Nanobody replacements against a DUF1488 protein

A glutamate on a helix, with one leucine beside it and another a turn away, was the most distinctive residue of the site. The target was a DUF1488 domain-containing protein from Burkholderiales, and the binder was a nanobody, numbered sequentially along its chain. All structures and outcomes here were computed, and none was measured.

Target sequence: MSNPPFFHDASGSVRFSVMVGGHPVAASIRRETLLYRFHTSENADPLETFGLHVEEIDAAVLRRLACGSPAPVMLREYDLAVAS

Starting nanobody: QVQLVESGGGLVQPGGSLRLSCAASGSDISKSINGWYRQAPGKQRELVAHIDTYGTTKYADSVKGRFTISRDNAKNTVYLQMNSLKPEDTAVYYCNERSFKGGSYDPLSRFIYNSWGQGTQVTVSS

That glutamate, target E48, initially lay against binder I33 (CDR1), T53 (CDR2) and F100 (CDR3). The end of the binder's CDR3 reached target P4, P5 and F6. Each design was built on the best so far, the incumbent, and compared with it.

The first design combined I33→S and F100→L, and predicted binding was poorer. Binder I33 had rested on target E48, G51 and L52, and F100 on target L47 and E48. The variant could not be placed reliably, so its contacts were unknown. Both side chains shrank, which may have left the helix less well covered.

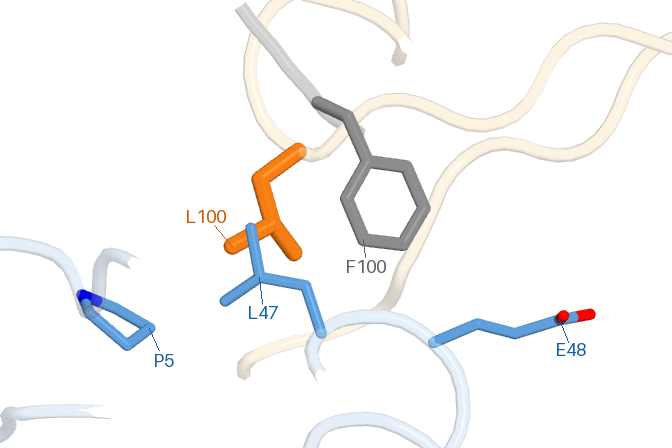
F100→L beside target P5, L47 and E48, with the old side chain gray, the new one orange and target residues blue. In every panel, a dashed line is a polar contact in that particular model; the text goes by what most predictions agree on, which may be fewer bonds.

With F111→Y and I112→G in CDR3, the binder was predicted to underperform the incumbent. Binder F111 had touched target P4 and F6. I112 had made a backbone hydrogen bond to target P5 while nestling against P5, L47 and F50. No dependable pose emerged, but glycine has no side chain to fill that nonpolar space.

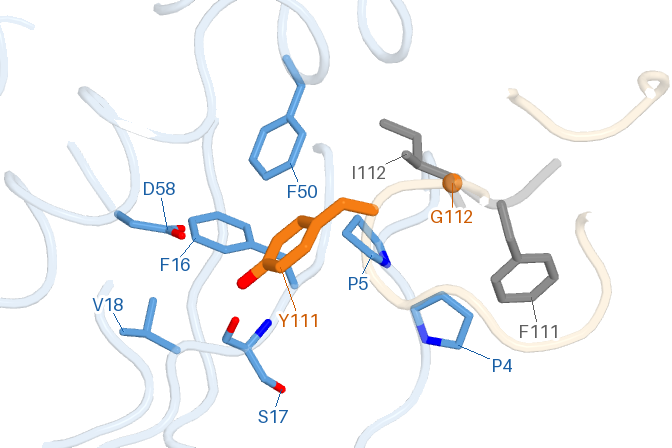
F111→Y and I112→G overlaid on the earlier pose, near target P4, P5 and F50.

Per the model, I33→Y with F100→H probably impaired recognition of the target. The placement was uncertain. Tyrosine may have been too bulky for the space over target G51, and histidine is a more polar partner for target L47 than phenylalanine.

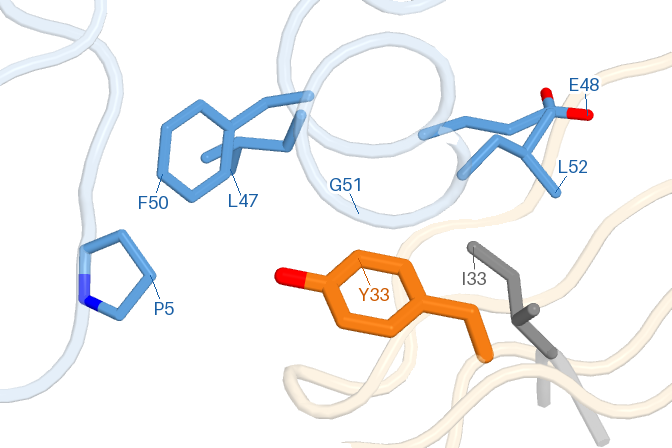
I33→Y among target L47, E48, G51 and L52.

The predicted effect of Y54→K in CDR2, with R98→K and S109→K in CDR3, was improved target engagement. Binder Y54 had only grazed target E48, and K54 made no lasting contact. R98 had lain against target G51 and V54, with a hydrogen bond to the G51 backbone and a salt bridge to E55, whereas K98 only touched G51. K109 reached target F6, where serine had made no steady contact. That contact, or extra positive charge near an acidic surface, may have outweighed the losses. All three lysines were carried forward.

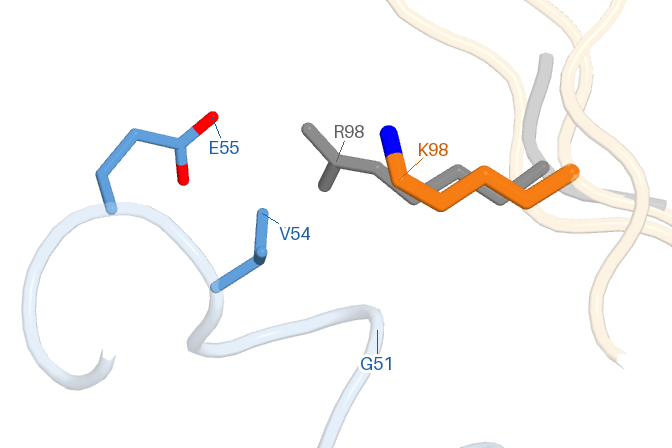
R98→K beside target G51, V54 and E55.

Next came R110→W and F111→W in CDR3, which greatly diminished predicted binding. In the incumbent, binder R110 formed a salt bridge with target D45, lay along L47 and shared a backbone hydrogen bond with F7. Tryptophan cannot make that salt bridge, and adjacent large rings may have crowded the loop, though the pose was unresolved.

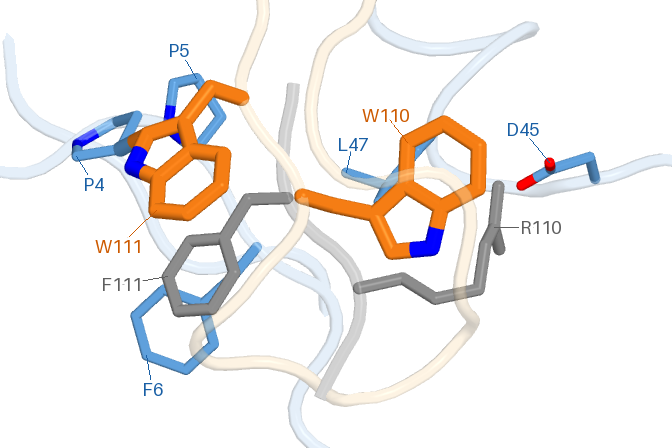
R110→W and F111→W near target P4, F6, D45 and L47.

After D52→N in CDR2 and R110→V, the binder was expected to hold the target more loosely. Binder D52 had touched target L52 while sitting near the like charge of target E48. Asparagine should ease that repulsion, but valine gave up the charge that paired with target D45. The complex was too uncertain to show either effect.

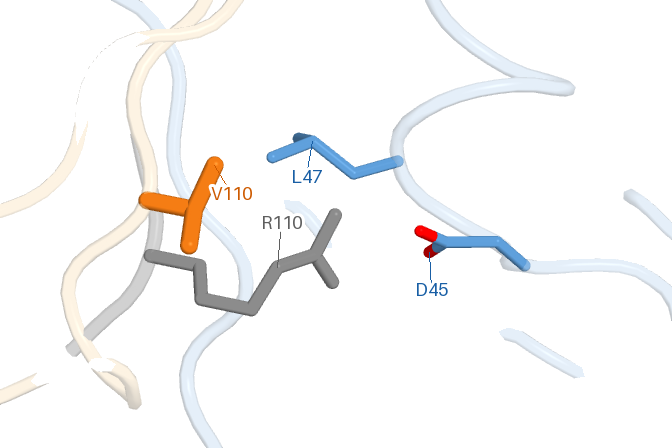
R110→V beside target D45 and L47.

For I33→N with I112→V, the result was much poorer predicted binding, with no trustworthy pose. Asparagine put a polar amide where isoleucine had covered target G51 and L52, and valine shortened the side chain facing target L47 and F50. Either could have loosened the nonpolar fit.

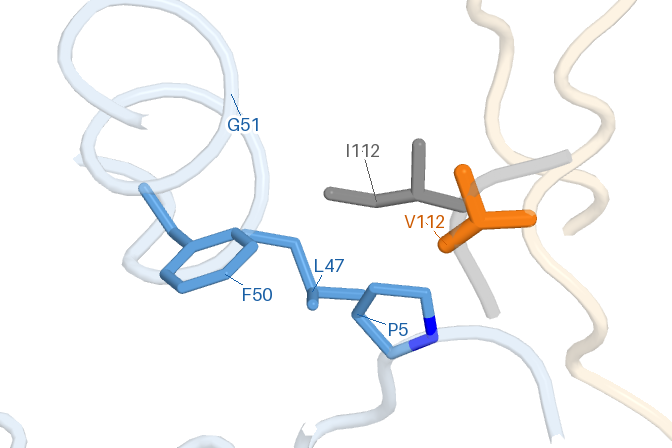
I112→V overlaid on the earlier pose, with target P5, L47, F50 and G51.

The design with F111→G and I112→L fell far below the incumbent in predicted binding, and its position on the target was unclear. Leucine kept position 112 nonpolar. Glycine removed the ring that had met target P4 and F6, and may have made the loop too flexible.

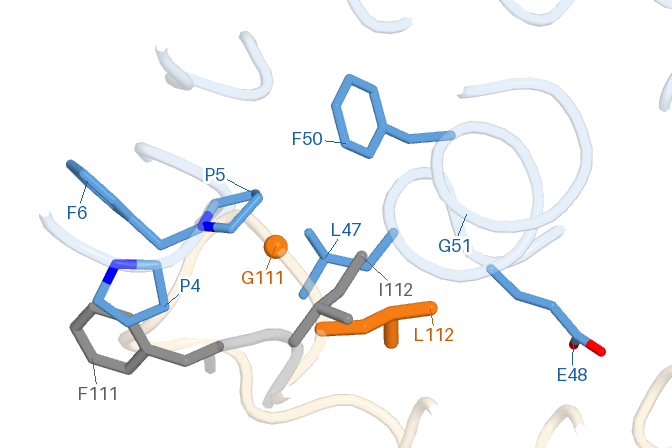
F111→G and I112→L overlaid on the earlier pose, with target P4, F6, L47 and F50.

According to the model, F100→Y, R110→K and I112→R probably impaired recognition severely. The first two were conservative replacements, while the third brought a charge to the nonpolar patch at target L47 and F50. That seemed the likeliest cause, but there was no reliable structure to check it against.

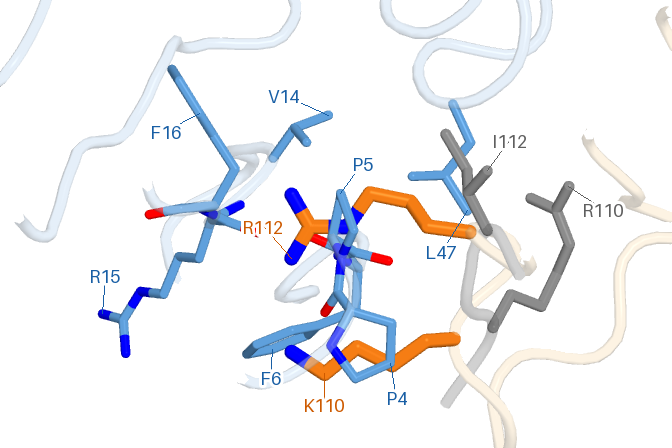
R110→K and I112→R overlaid on the earlier pose, with target P5, F6 and L47.

Under F111→E and I112→L, predicted target engagement improved greatly. Binder E111 kept the contact with target P4 and lost F6. L112 kept the backbone hydrogen bond to target P5 and lay against P5 as well as L47 and F50. Elsewhere, binder K98 gained a salt bridge to target E55. The earlier F111→G design had the same leucine and differed only at 111, so glutamate was clearly preferred to glycine there, perhaps because it held the loop in better shape. Both replacements entered the incumbent.

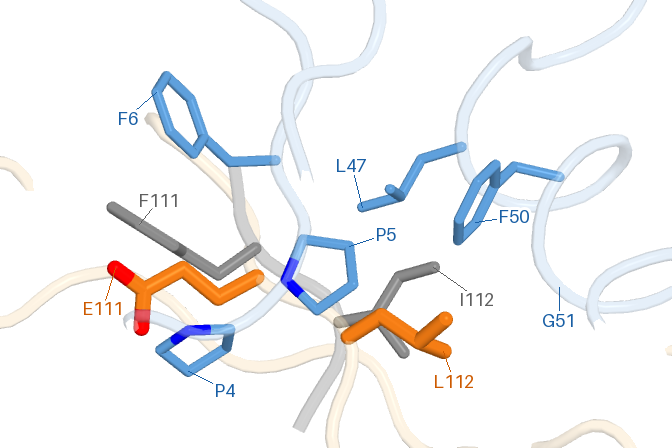
F111→E and I112→L with target P4, P5, F6, L47 and F50.

The following design, D52→S with F100→N, sharply diminished predicted binding and could not be positioned with confidence. Serine removed the like charge near target E48, but any relief may have been outweighed by having a small amide replace the ring on target L47 and E48.

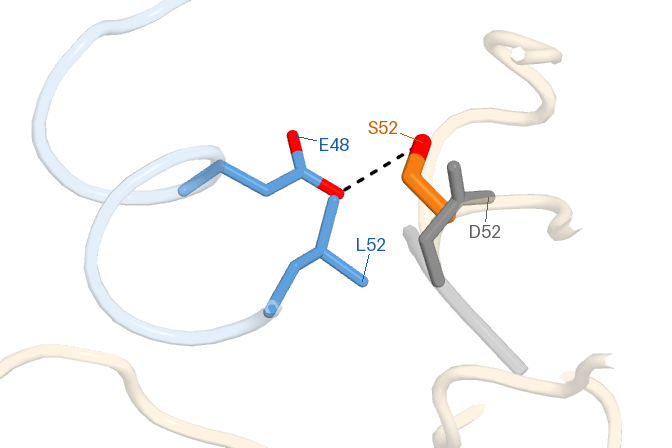
D52→S beside target E48 and L52.

After R110→F, L112→M and Y113→G, all in CDR3, the modelled hold on the target was far looser. The binder lost its charged partner for target D45, the branched side chain against target P5, L47 and F50, and the ring on target P4. With no firm pose, the blame could not be divided.

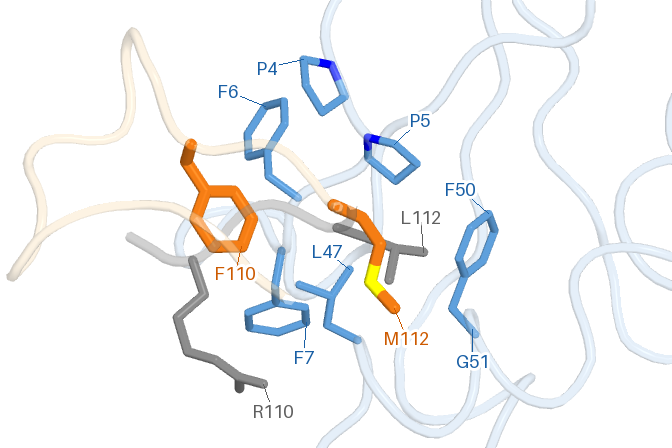
R110→F and L112→M overlaid on the earlier pose, with target P5, F7, L47 and F50.

For F100→W, K109→D and R110→K, predicted binding was much poorer, and the pose was indeterminate. Binder K109 had by then been just brushing target D9, so aspartate may have introduced repulsion. Tryptophan might have overfilled the space at target L47, and lysine may have paired with target D45 less well than arginine.

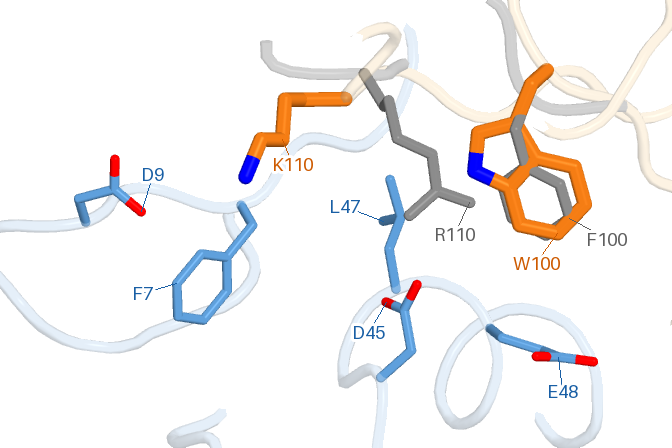
F100→W and R110→K with target D9, D45, L47 and E48.

The binder with D52→N and T53→S was predicted to underperform the incumbent. N52 shed the like charge and only skimmed target E48 and L52. Binder T53 had pressed against target E48 and hydrogen-bonded to it through both backbone and side chain. S53 kept a hydrogen bond but lost the backbone bond and the close fit, suggesting that threonine's methyl group helped seat CDR2.

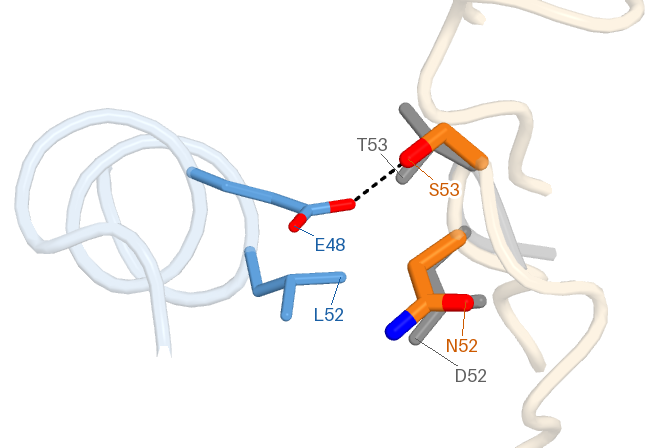
D52→N and T53→S beside target E48 and L52.

Per the model, F100→M with L112→I probably impaired recognition badly. Both positions stayed nonpolar, yet no convincing pose formed. Isoleucine had served at 112 in earlier incumbents, so suspicion fell on the lost ring at target L47 and E48, although isoleucine might also have suited the altered loop less well.

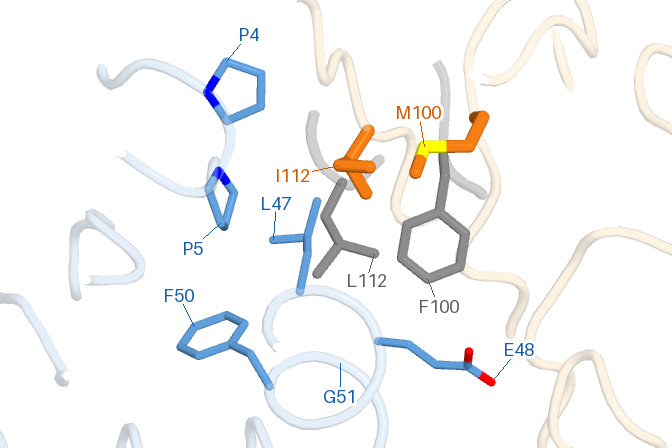
F100→M and L112→I overlaid on the earlier pose, with target P5, L47, E48 and F50.

The predicted effect of I33→F and T53→V was greatly reduced engagement. Valine resembles threonine in shape but lacks the hydroxyl for bonding to target E48, and phenylalanine may have been too large over target G51. Both were inferences, since the placement was unreliable.

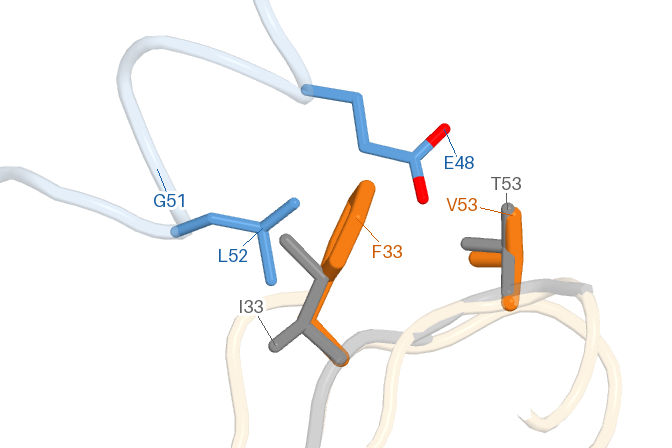
I33→F and T53→V overlaid on the earlier pose, with target E48, G51 and L52.

Then came K58→H in CDR2 with K98→N and E111→M, which strongly diminished predicted binding. Binder K58 had only glanced off target H53, and E111 had touched target P4. K98 had met target G51 and V54 and formed the salt bridge to E55, which the short, neutral asparagine could not make. The variant had no clear pose to single out a cause.

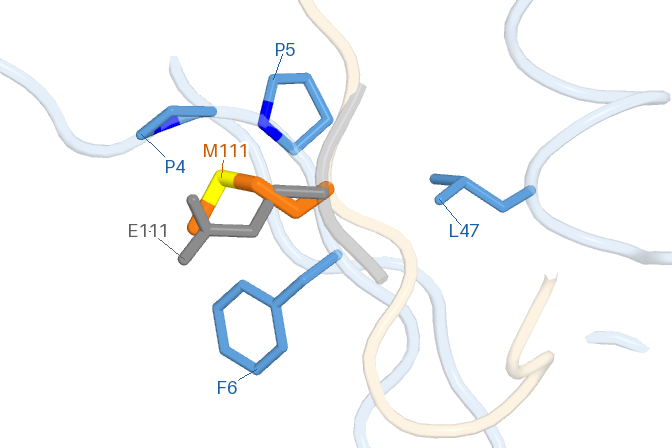
E111→M overlaid on the earlier pose, with target P4, P5, F6 and L47.

After S104→P and N114→T in CDR3, the binder was expected to hold the target more tightly. Neither position made steady contact before or after, and the salt bridge from binder K98 to target E55 was lost, so the contacts did not explain the gain. Proline may have stiffened the loop. Both replacements were kept.

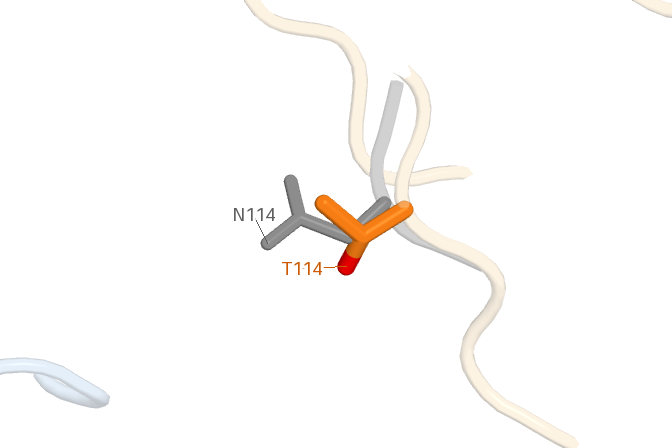
N114→T, with no target residue close enough to be drawn.

This last design was the best overall, carrying Y54→K, R98→K, S104→P, S109→K, F111→E, I112→L and N114→T. Its predicted binding was far better than that of the start, and its interface was modelled with moderate confidence.

Final nanobody: QVQLVESGGGLVQPGGSLRLSCAASGSDISKSINGWYRQAPGKQRELVAHIDTKGTTKYADSVKGRFTISRDNAKNTVYLQMNSLKPEDTAVYYCNEKSFKGGPYDPLKRELYTSWGQGTQVTVSS

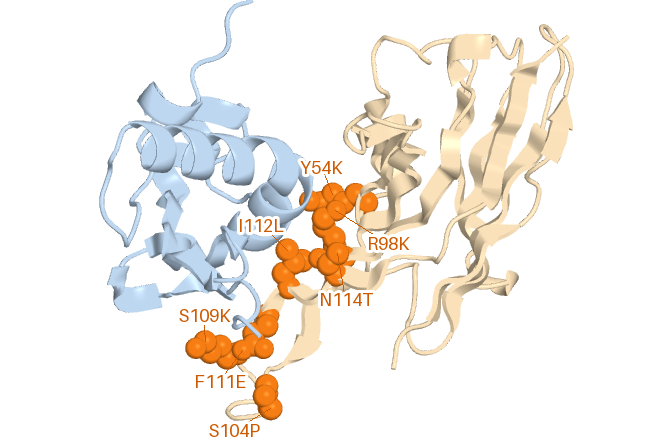
The final complex, with the target pale blue, the binder pale orange and side chains that differ from the start as orange spheres.

The predictions favored nonpolar cover of the target's helix: binder I33 over target G51 and L52, F100 on target L47 and E48, and leucine at 112 against target P5, L47 and F50, with its backbone bonded to P5. They favored polar partners for the target's acids, namely binder T53 for E48, R110 for D45 and framework Y37 for E55, although Y37 was never varied. Binder H50 and D52 rested on target L52, E111 and Y113 on target P4, and K109 on target F6. Position 111 did not need a ring, and lysine served at 98 even without its salt bridge.

The predictions disfavored designs that replaced I33, T53, F100 or R110, even conservatively, that put glycine at 111 to 113, or that brought a charge to 112. Designs that removed the like charge at binder D52 fared no better. Because every design combined replacements, these preferences were stronger evidence about combinations than about any single residue.